The starting design was an antibody Fv set against a largely helical surface of a HEAT repeat domain-containing protein from Micromonosporaceae.

Target sequence: MLRNAQGDYARSLKLMRDKDPQLSEDGFHLLTLIAADHIDELIQEYRRDGPHRYWLLELIAGAGSPRAFDVLAEALDHEEESYRSRAEGGLRALDTKEARRLLFERGRRTR

Starting Fv: VH: EVQLVESGGGLVQPGGSLRLSCAASGLTYPSLFMRWVRQAPGKGLEWVSLISLDGNTAYADSVKGRFIISRHNSKNILYLQMNSLRAEDTAVYFCARWNYGQGDGVWGQGTAVTVSA VL: DIQLTQSPSFLSASVGDRVTITCRASQGIPEFLAWYQQKPGRAPKLLIYAANKLASGVPSRFSGSGSGTVFTLTISSLQPEDFATYYCQQSGNGPVTFGQGTKLEIK

This is the structural model for those sequences.
């Protein structure tokens, strides 16, 4: 039953988009459990620029996957402060050489 | 550090109204879900209401039709309009935000509401 | 709705004791089970999230375990500041619900 990773992702994403916030919260939490395993699908959905885009960024940033580096780096220049701040948090959490370097360069520029 | 501060509690007669506010500070991005939880004197914790970032709401059955949750995302303020108050609404009301993946559960200190004739 | 039942409801223990509190769910739930500590007149403080993960700044003597319908909070060596009421909370199925609480007193 749980071997259908595609079905689990699709069901959880649909649940996250329910208008009932108790169900959408349930969907969000289920996605946090599988975010790393479905990171490419989450990034693809985020790039579609559809509903719940910021929620997808939270999932991507929380996944702990180095594959998220490029999308997090892009979000550092987003027009909305919420996206920029979430992306910074995600990059700090990755703590890869690339992420540390990017954050250091930005800190120096904003001084 | 994120801090939540509730206000607006007080003593009110049955049938009266109060508006609670929850001001958030230290936030650099919005919480996806915010909620009110209450605790009657000497009792446990009871969920009251939930609002998502996109404005969808849910309520405990005991308060439906009487309480209205709302939020002002740019000011980082959460509200609870409480109408037709009853003695059983007497409690300390907490606002809360939770981030289950990050262990970042933040509660305010609460504001006391007493409904008494 | 998911009902959470804690046992015991009341516990008397001494500094240095190992304490275990159980939270039982009315049906199986995902691992989104949290433990809170609450002192009189204070807001709840998060101790454990996701059943077994220690929240930031919480001493390592606190631990959580369990899955499905049964979850436990353990304090490995009780300290004077640990006297409080403890609540479990689920957020993985329907409305958020809390256990009734376990009051831990010093013997």
């Amino acid at each position: 039953m749980l071997r259908n990773a595609q079905g689990d992702y699709a069901r959880s994403l649909k649940l996250m988009r329910d208008k009932d916030p108790q169900l959408s919260e349930d969907g969000f939490h289920l996605l946090t459990l599988i975010a790393a395993d479905h990171i490419d699908e989450l990034i693809q959905e985020y790039r579609r620029d559809g509903p719940h885009r910021y929620w997808l960024l939270e999932l991507i940033a929380g996944a702990g996957s180095p594959r998220a580096f490029d999308v997090l780096a892009e979000a550092l220049d987003h027009e909305e402060e919420s996206y920029r701040s979430r992306a910074e948090g995600g990059l700090r959490a990755l703590d890869t050489k690339e992420a540390r370097r990017l954050l250091f360069e930005r800190g120096r520029r904003t001084r | 550090e994120v801090q939540l501060v509730e206000s607006g509690g007080g003593l009110v007669q049955p049938g009266g109204s109060l508006r609670l506010s929850c001001a958030a500070s230290g936030l650099t991005y919005p919480s996806l879900f915010m909620r009110w939880v209450r605790q009657a004197p000497g009792k446990g914790l009871e969920w009251v209401s939930l609002i998502s970032l996109d404005g969808n709401t849910a309520y405990a059955d005991s308060v439906k039709g009487r309480f209205i949750i709302s939020r002002h995302n740019s000011k980082n303020i959460l509200y609870l309009q409480m109408n037709s108050l009853r003695a059983e609404d007497t409690a300390v009301y907490f606002c809360a935000r939770w981030n289950y993946g990050q262990g970042d559960g933040v509660w305010g200190q609460g504001t006391a509401v007493t409904v008494s004739a | 709705d998911i009902q959470l039942t804690q046992s015991p409801s009341f516990l008397s223990a001494s500094v240095g004791d190992r304490v275990t509190i159980t939270c039982r769910a009315s049906q199986g739930i995902p691992e989104f089970l949290a433990w809170y500590q609450q002192k009189p007149g204070r807001a709840p403080k998060l101790l454990i999230y996701a059943a077994n993960k220690l929240a930031s700044g919480v001493p390592s003597r606190f631990s959580g375990s369990g899955s499905g319908t049964v979850f436990t909070l353990t304090i490995s060596s009780l300290q004077p500041e640990d006297f409080a009421t403890y609540y479990c909370q689920q957020s993985g199925n329907g409305p958020v619900t809390f256990g009734q609480g376990t009051k831990l007193e010093i013997k």

Numbering runs sequentially along each chain, and binder residues are marked VH or VL. CDR-H1 and CDR-H2 covered the target's Pro21, Phe28, Tyr54 and Trp55, while VH Arg35 formed a salt bridge with its Glu25. CDR-H3 and the VL loops met the helix bearing target His29. All structures and binding effects here were computed, and would need to be confirmed by experiment. Each variant was compared with the best design up to that point, the reference.

The first variant combined VH Thr57 to Tyr with VL Pro95 to Gly, and predicted affinity decreased. VL Pro95 had rested against target Gln22, whereas glycine kept no steady contact. The Fv also adopted a different pose, so neither replacement could be judged locally.

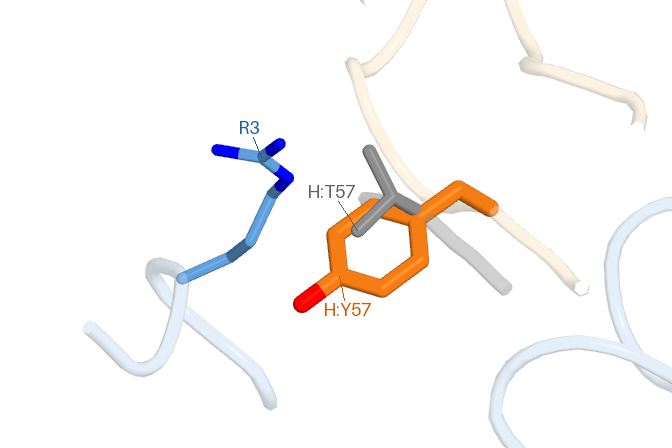
VH Thr57 to Tyr is shown with target Arg3 and the old binder laid onto the new pose, with the old side chain gray, the new one orange and the target blue. Here and below, any dashes link polar atoms that lie close in one sampled model; the text goes by what most predictions agree on, which may be fewer bonds.

With VH Tyr100 to Leu, predicted binding was stronger. This CDR-H3 tyrosine had lain against target Glu25 and His29; leucine kept the His29 contact and added a backbone hydrogen bond to it. VH Phe33 also reached target Phe28, and VH Gln102 reached Thr32 and Gly62, suggesting that the smaller side chain let the loops settle. This became the reference.

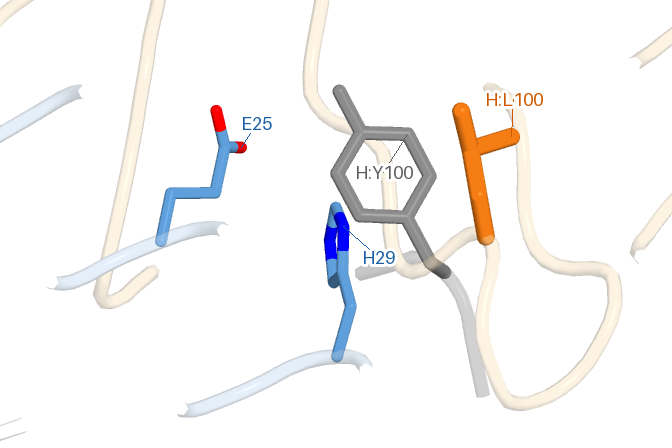
VH Tyr100 to Leu is shown with target Glu25 and His29.

Pairing VH Phe33 to Leu with VH Asn99 to Val was expected to reduce affinity sharply, and the complex could not be modelled reliably. The phenylalanine had sat among target Pro21, Ser24, Glu25, Phe28 and Trp55, and the asparagine had hydrogen-bonded to Thr32. Losing either the broad ring or the polar amide could have mattered.

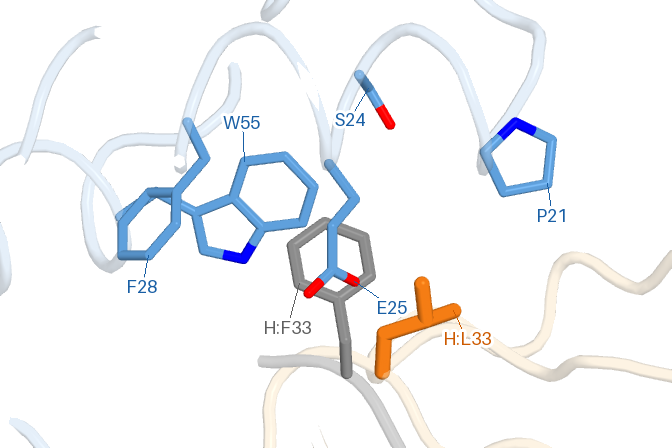
VH Phe33 to Leu is shown with target Pro21, Ser24, Glu25, Phe28 and Trp55.

After VH Tyr29 to Glu, predicted affinity fell steeply. Like the tyrosine, glutamate touched target Ser85 and Arg86, and it added a hydrogen bond and a salt bridge to them, respectively. However, VH Leu100 lost target His29 and VH Gln102 lost Thr32. The new bonds may not have repaid that disturbance and the cost of stripping water from a charge.

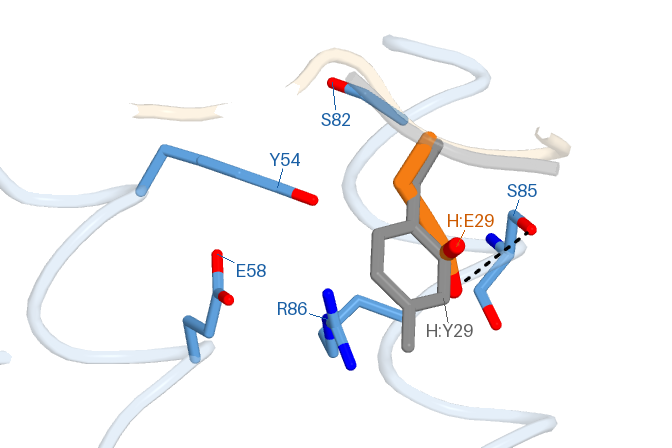
VH Tyr29 to Glu is shown with target Tyr54, Glu58, Ser82, Ser85 and Arg86.

A variant carrying VH Leu50 to Phe and VH Asp54 to Tyr was predicted to bind much more weakly, with no dependable pose. These CDR-H2 residues had contacted the target's Pro21 and Gln22, and its Trp55, respectively. The added rings may have crowded that face.

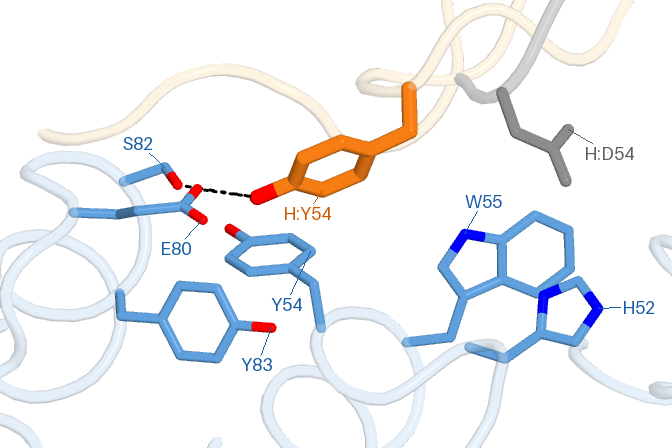
VH Asp54 to Tyr is shown with target His52, Tyr54, Trp55 and Ser82.

Combining VH Leu32 to Phe, VH Arg35 to Thr and VL Ser91 to Ala made predicted binding far weaker and left the pose uncertain. The leucine had nestled among target Phe28, Tyr54, Trp55 and Glu58, while the serine only grazed Asp26. Threonine could not replace the arginine's salt bridge to target Glu25, one plausible cause among several.

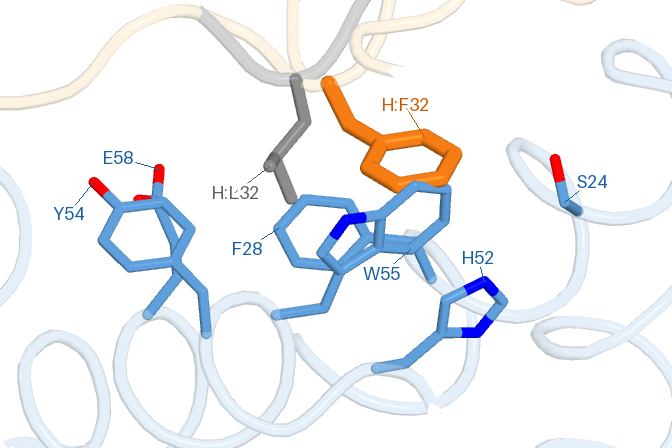
VH Leu32 to Phe is shown with target Phe28, Tyr54, Trp55 and Glu58, the variant laid onto the earlier design's pose.

Next came VH Leu100 to Tyr, VL Asn93 to Phe and VL Gly94 to Arg, and predicted affinity increased. In CDR-L3, glycine had scarcely reached target Gln22. Arginine hydrogen-bonded to that residue's backbone and formed salt bridges with Glu25 and Asp26, a natural match for adjacent acids. The restored tyrosine made only glancing contacts and the phenylalanine none that lasted, so arginine seemed the likeliest contributor. All three replacements entered the reference.

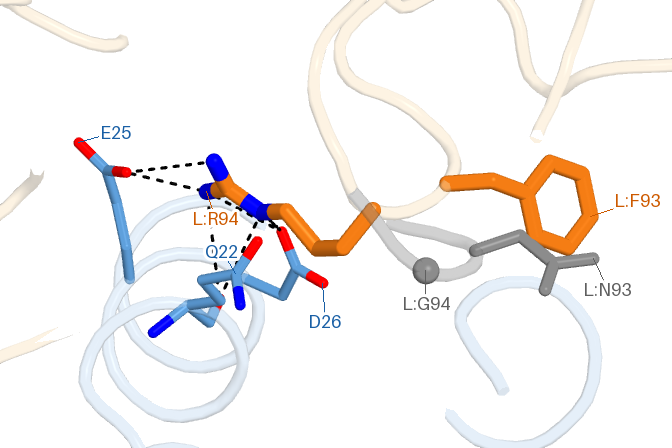
VL Gly94 to Arg and VL Asn93 to Phe are shown with target Gln22, Glu25 and Asp26.

The combination of VH Phe33 to Lys, VH Leu50 to Ile and VL Phe32 to Trp was expected to reduce affinity greatly, and no trustworthy pose emerged. Lysine put a charge where a ring had met target Phe28 and Trp55. The other replacements reshaped side chains facing the target's Pro21 and Gln22, and its Leu2, His29, Leu30 and Leu33, so the blame could not be divided.

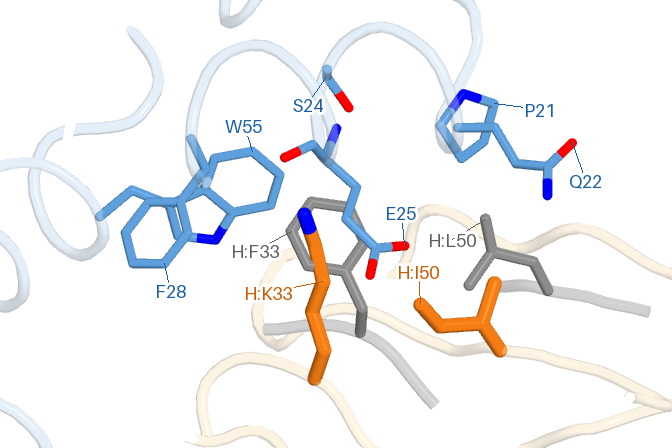
VH Phe33 to Lys and VH Leu50 to Ile are shown with target Pro21, Gln22, Glu25, Phe28 and Trp55.

With VH Leu32 to Pro and VH Leu53 to Ala, the Fv was predicted to bind far more weakly. Both leucines had lain against target Tyr54, and neither smaller residue did, although proline retained Phe28, Trp55 and Glu58. VH Asn56 also lost target Lys19. Thinner coverage of the aromatic patch, or proline's backbone constraint, could explain the drop.

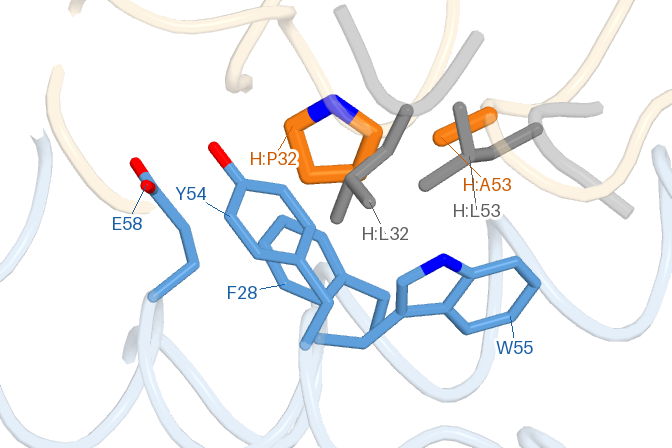
VH Leu32 to Pro and VH Leu53 to Ala are shown with target Phe28, Tyr54, Trp55 and Glu58.

VH Leu32 to Ile together with VL Pro30 to Ser was expected to enhance affinity. Isoleucine kept the same target neighbours as leucine, offering similar hydrophobic bulk in a different shape. In CDR-L1, serine hydrogen-bonded to target Gln6, which proline had only brushed. VH Phe33 gained target Pro21 and the VH Trp98 backbone bonded to His29, although VL Phe32 lost His29 and Leu33. The pair was carried into the reference, with the credit unresolved.

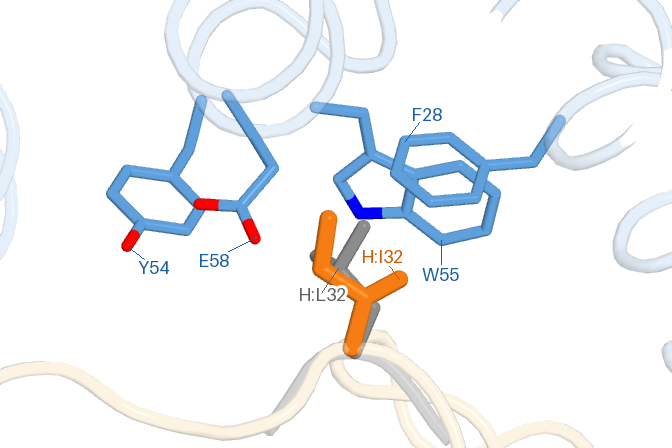
VH Leu32 to Ile is shown with target Phe28, Tyr54, Trp55 and Glu58.

Introducing VH Tyr29 to Ala and VL Phe93 to Leu left predicted affinity about the same, and the reference stood. Alanine only skimmed target Ser85 and Arg86, while leucine exchanged the phenylalanine's Met1 contact for Arg3. Neither ring appeared essential.

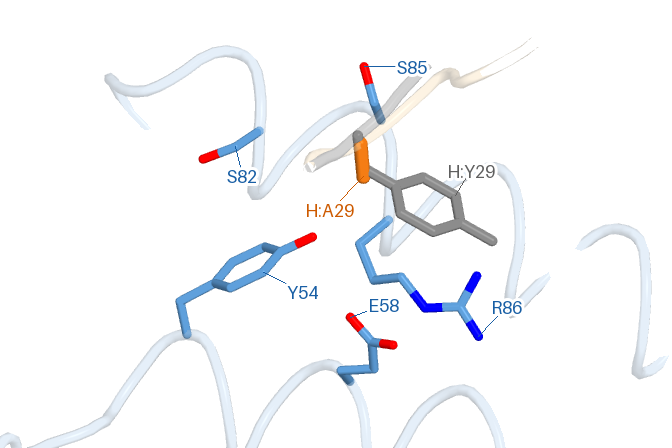
VH Tyr29 to Ala is shown with target Tyr54, Glu58, Ser82, Ser85 and Arg86.

For VH Tyr29 to Trp, VH Leu50 to Phe and VL Phe32 to Ile, predicted affinity decreased markedly. Tryptophan extended to target Gly89, but the new phenylalanine traded Gln22 for Glu25, and isoleucine kept Leu30 while losing Leu2 and Gln6. VH Asp54 also let go of target His52 and Trp55, hinting that CDR-H2 had been displaced.

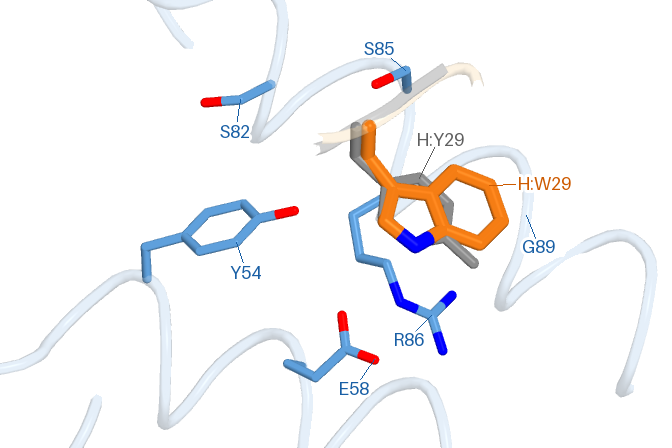
VH Tyr29 to Trp is shown with target Tyr54, Ser85, Arg86 and Gly89.

The single replacement VL Arg94 to Tyr gave weaker predicted binding. Tyrosine still touched target Gln22, but the hydrogen bond to its backbone and the salt bridges to Glu25 and Asp26 were gone. This supported the idea that the site favored positive charge over bulk alone.

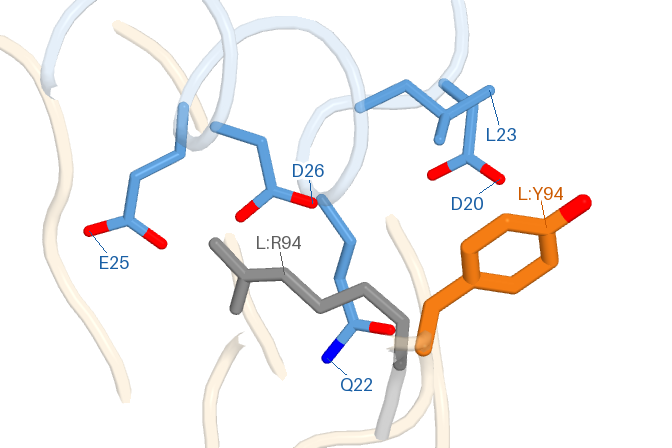
VL Arg94 to Tyr is shown with target Gln22, Glu25 and Asp26.

On its own, VH Phe33 to Met was expected to reduce affinity substantially. Methionine retained target Glu25 and Trp55 but gave up Pro21, Ser24 and Phe28. VH Trp98 picked up contacts nearby, while CDR-H3 lost hydrogen bonds to target His29 and Thr32. A flexible hydrophobic chain was apparently a poor substitute for a flat ring.

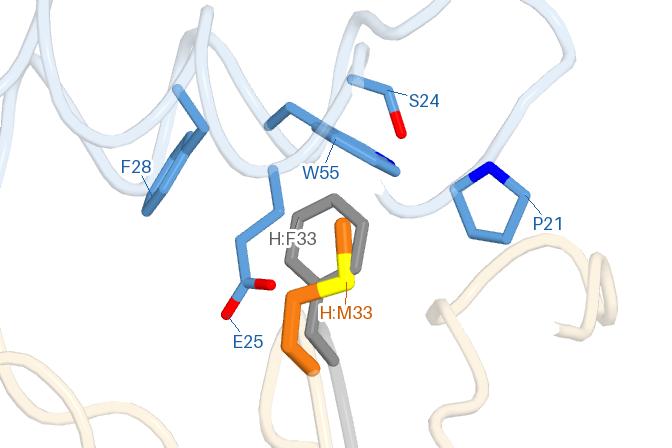
VH Phe33 to Met is shown with target Pro21, Ser24, Glu25, Phe28 and Trp55.

Predicted binding was essentially unchanged by VH Tyr29 to Phe, VH Ser52 to Asn and VH Gly101 to Ser, which were not kept. Phenylalanine preserved the tyrosine's contacts, asparagine hydrogen-bonded to target Ser24, and serine to the His29 backbone. Losses elsewhere, including the bond from VL Ser30 to target Gln6, may have offset these gains.

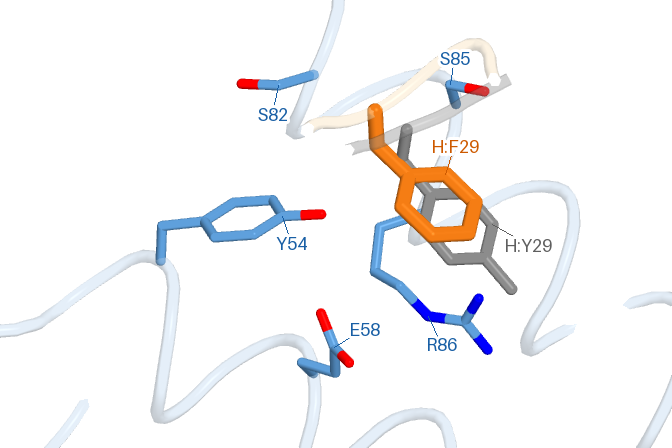
VH Tyr29 to Phe is shown with target Tyr54, Ser82, Ser85 and Arg86.

With VH Asp54 to His, predicted affinity held roughly level, and the reference stayed. Aspartate had hydrogen-bonded to target His52 and touched Trp55; histidine contacted both and bonded instead to Trp55 and the Pro51 backbone. Either polar side chain seemed acceptable.

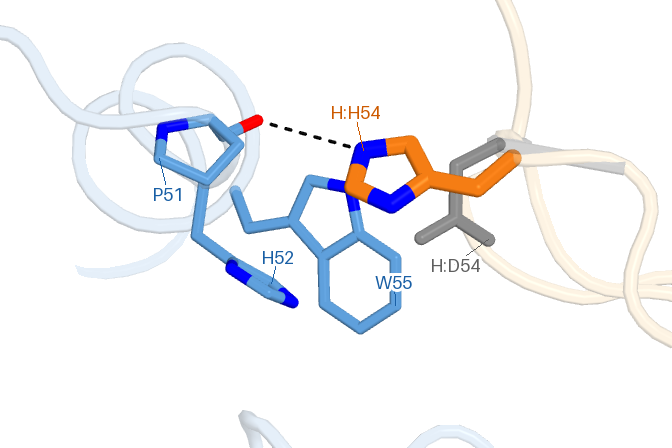
VH Asp54 to His is shown with target Pro51, His52 and Trp55.

Reverting VH Ile32 to Leu, VL Ser30 to Pro and VL Arg94 to Gly made predicted binding much weaker. Leucine met the same target residues as isoleucine, but the serine's bond to Gln6 and the arginine's salt bridges disappeared. VL Phe93, the only remaining difference from the start, evidently could not sustain the improvement alone.

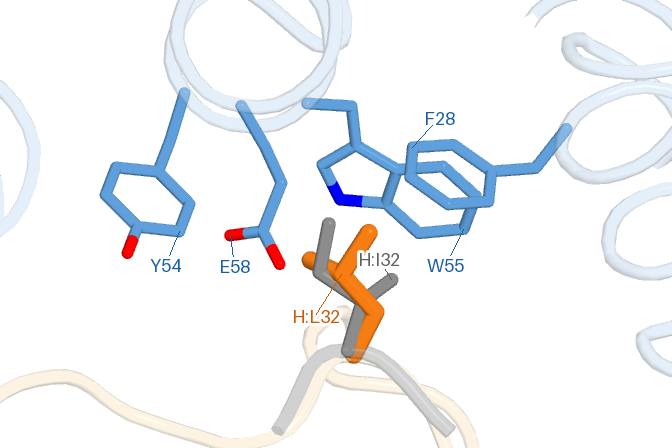
VH Ile32 to Leu is shown with target Phe28, Tyr54, Trp55 and Glu58.

A variant with VH Gly101 to Asn and VL Phe93 to Tyr was predicted to bind about as tightly as the reference, and was set aside. Asparagine, like glycine, made only faint contacts, and tyrosine kept the phenylalanine's place against target Met1. Hydrogen bonds to target Thr32 and Gln6 lapsed without evident cost.

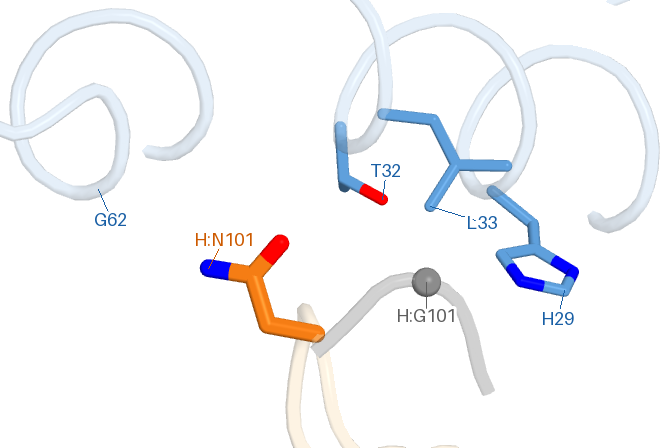
VH Gly101 to Asn is shown with target His29, Thr32, Leu33 and Gly62.

The best design overall therefore carried VH Ile32 with VL Ser30, Phe93 and Arg94, and VH position 100 had returned to tyrosine. Its interface was modelled with confidence, and it was predicted to bind far more tightly than the start.

Final Fv: VH: EVQLVESGGGLVQPGGSLRLSCAASGLTYPSIFMRWVRQAPGKGLEWVSLISLDGNTAYADSVKGRFIISRHNSKNILYLQMNSLRAEDTAVYFCARWNYGQGDGVWGQGTAVTVSA VL: DIQLTQSPSFLSASVGDRVTITCRASQGISEFLAWYQQKPGRAPKLLIYAANKLASGVPSRFSGSGSGTVFTLTISSLQPEDFATYYCQQSGFRPVTFGQGTKLEIK

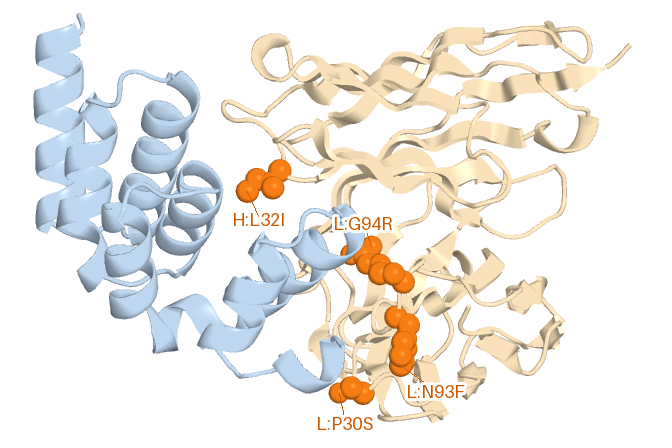
The whole final complex is shown with the target pale blue, the binder pale orange and the side chains that differ from the start as orange spheres.

For this target, the predictions favored hydrophobic coverage of its Phe28, Tyr54 and Trp55, with a phenylalanine ring at VH 33 and a branched aliphatic residue at VH 32. They also favored positive charge facing its Glu25 and Asp26, shown most directly by VL Arg94 and probably shared by VH Arg35. A small hydrogen-bonding residue at VL 30 seemed to suit target Gln6, although it was never tested alone.

VH 54, VH 101 and VL 93 tolerated some variation, as did VH 29, where glutamate was nevertheless disfavored. The predictions argued against giving up the VH Phe33 ring or the VL Arg94 charge. Less certainly, because those replacements came in combinations, they also argued against disturbing VH Leu50 or VL Phe32, and against trimming the side chains that covered target Tyr54.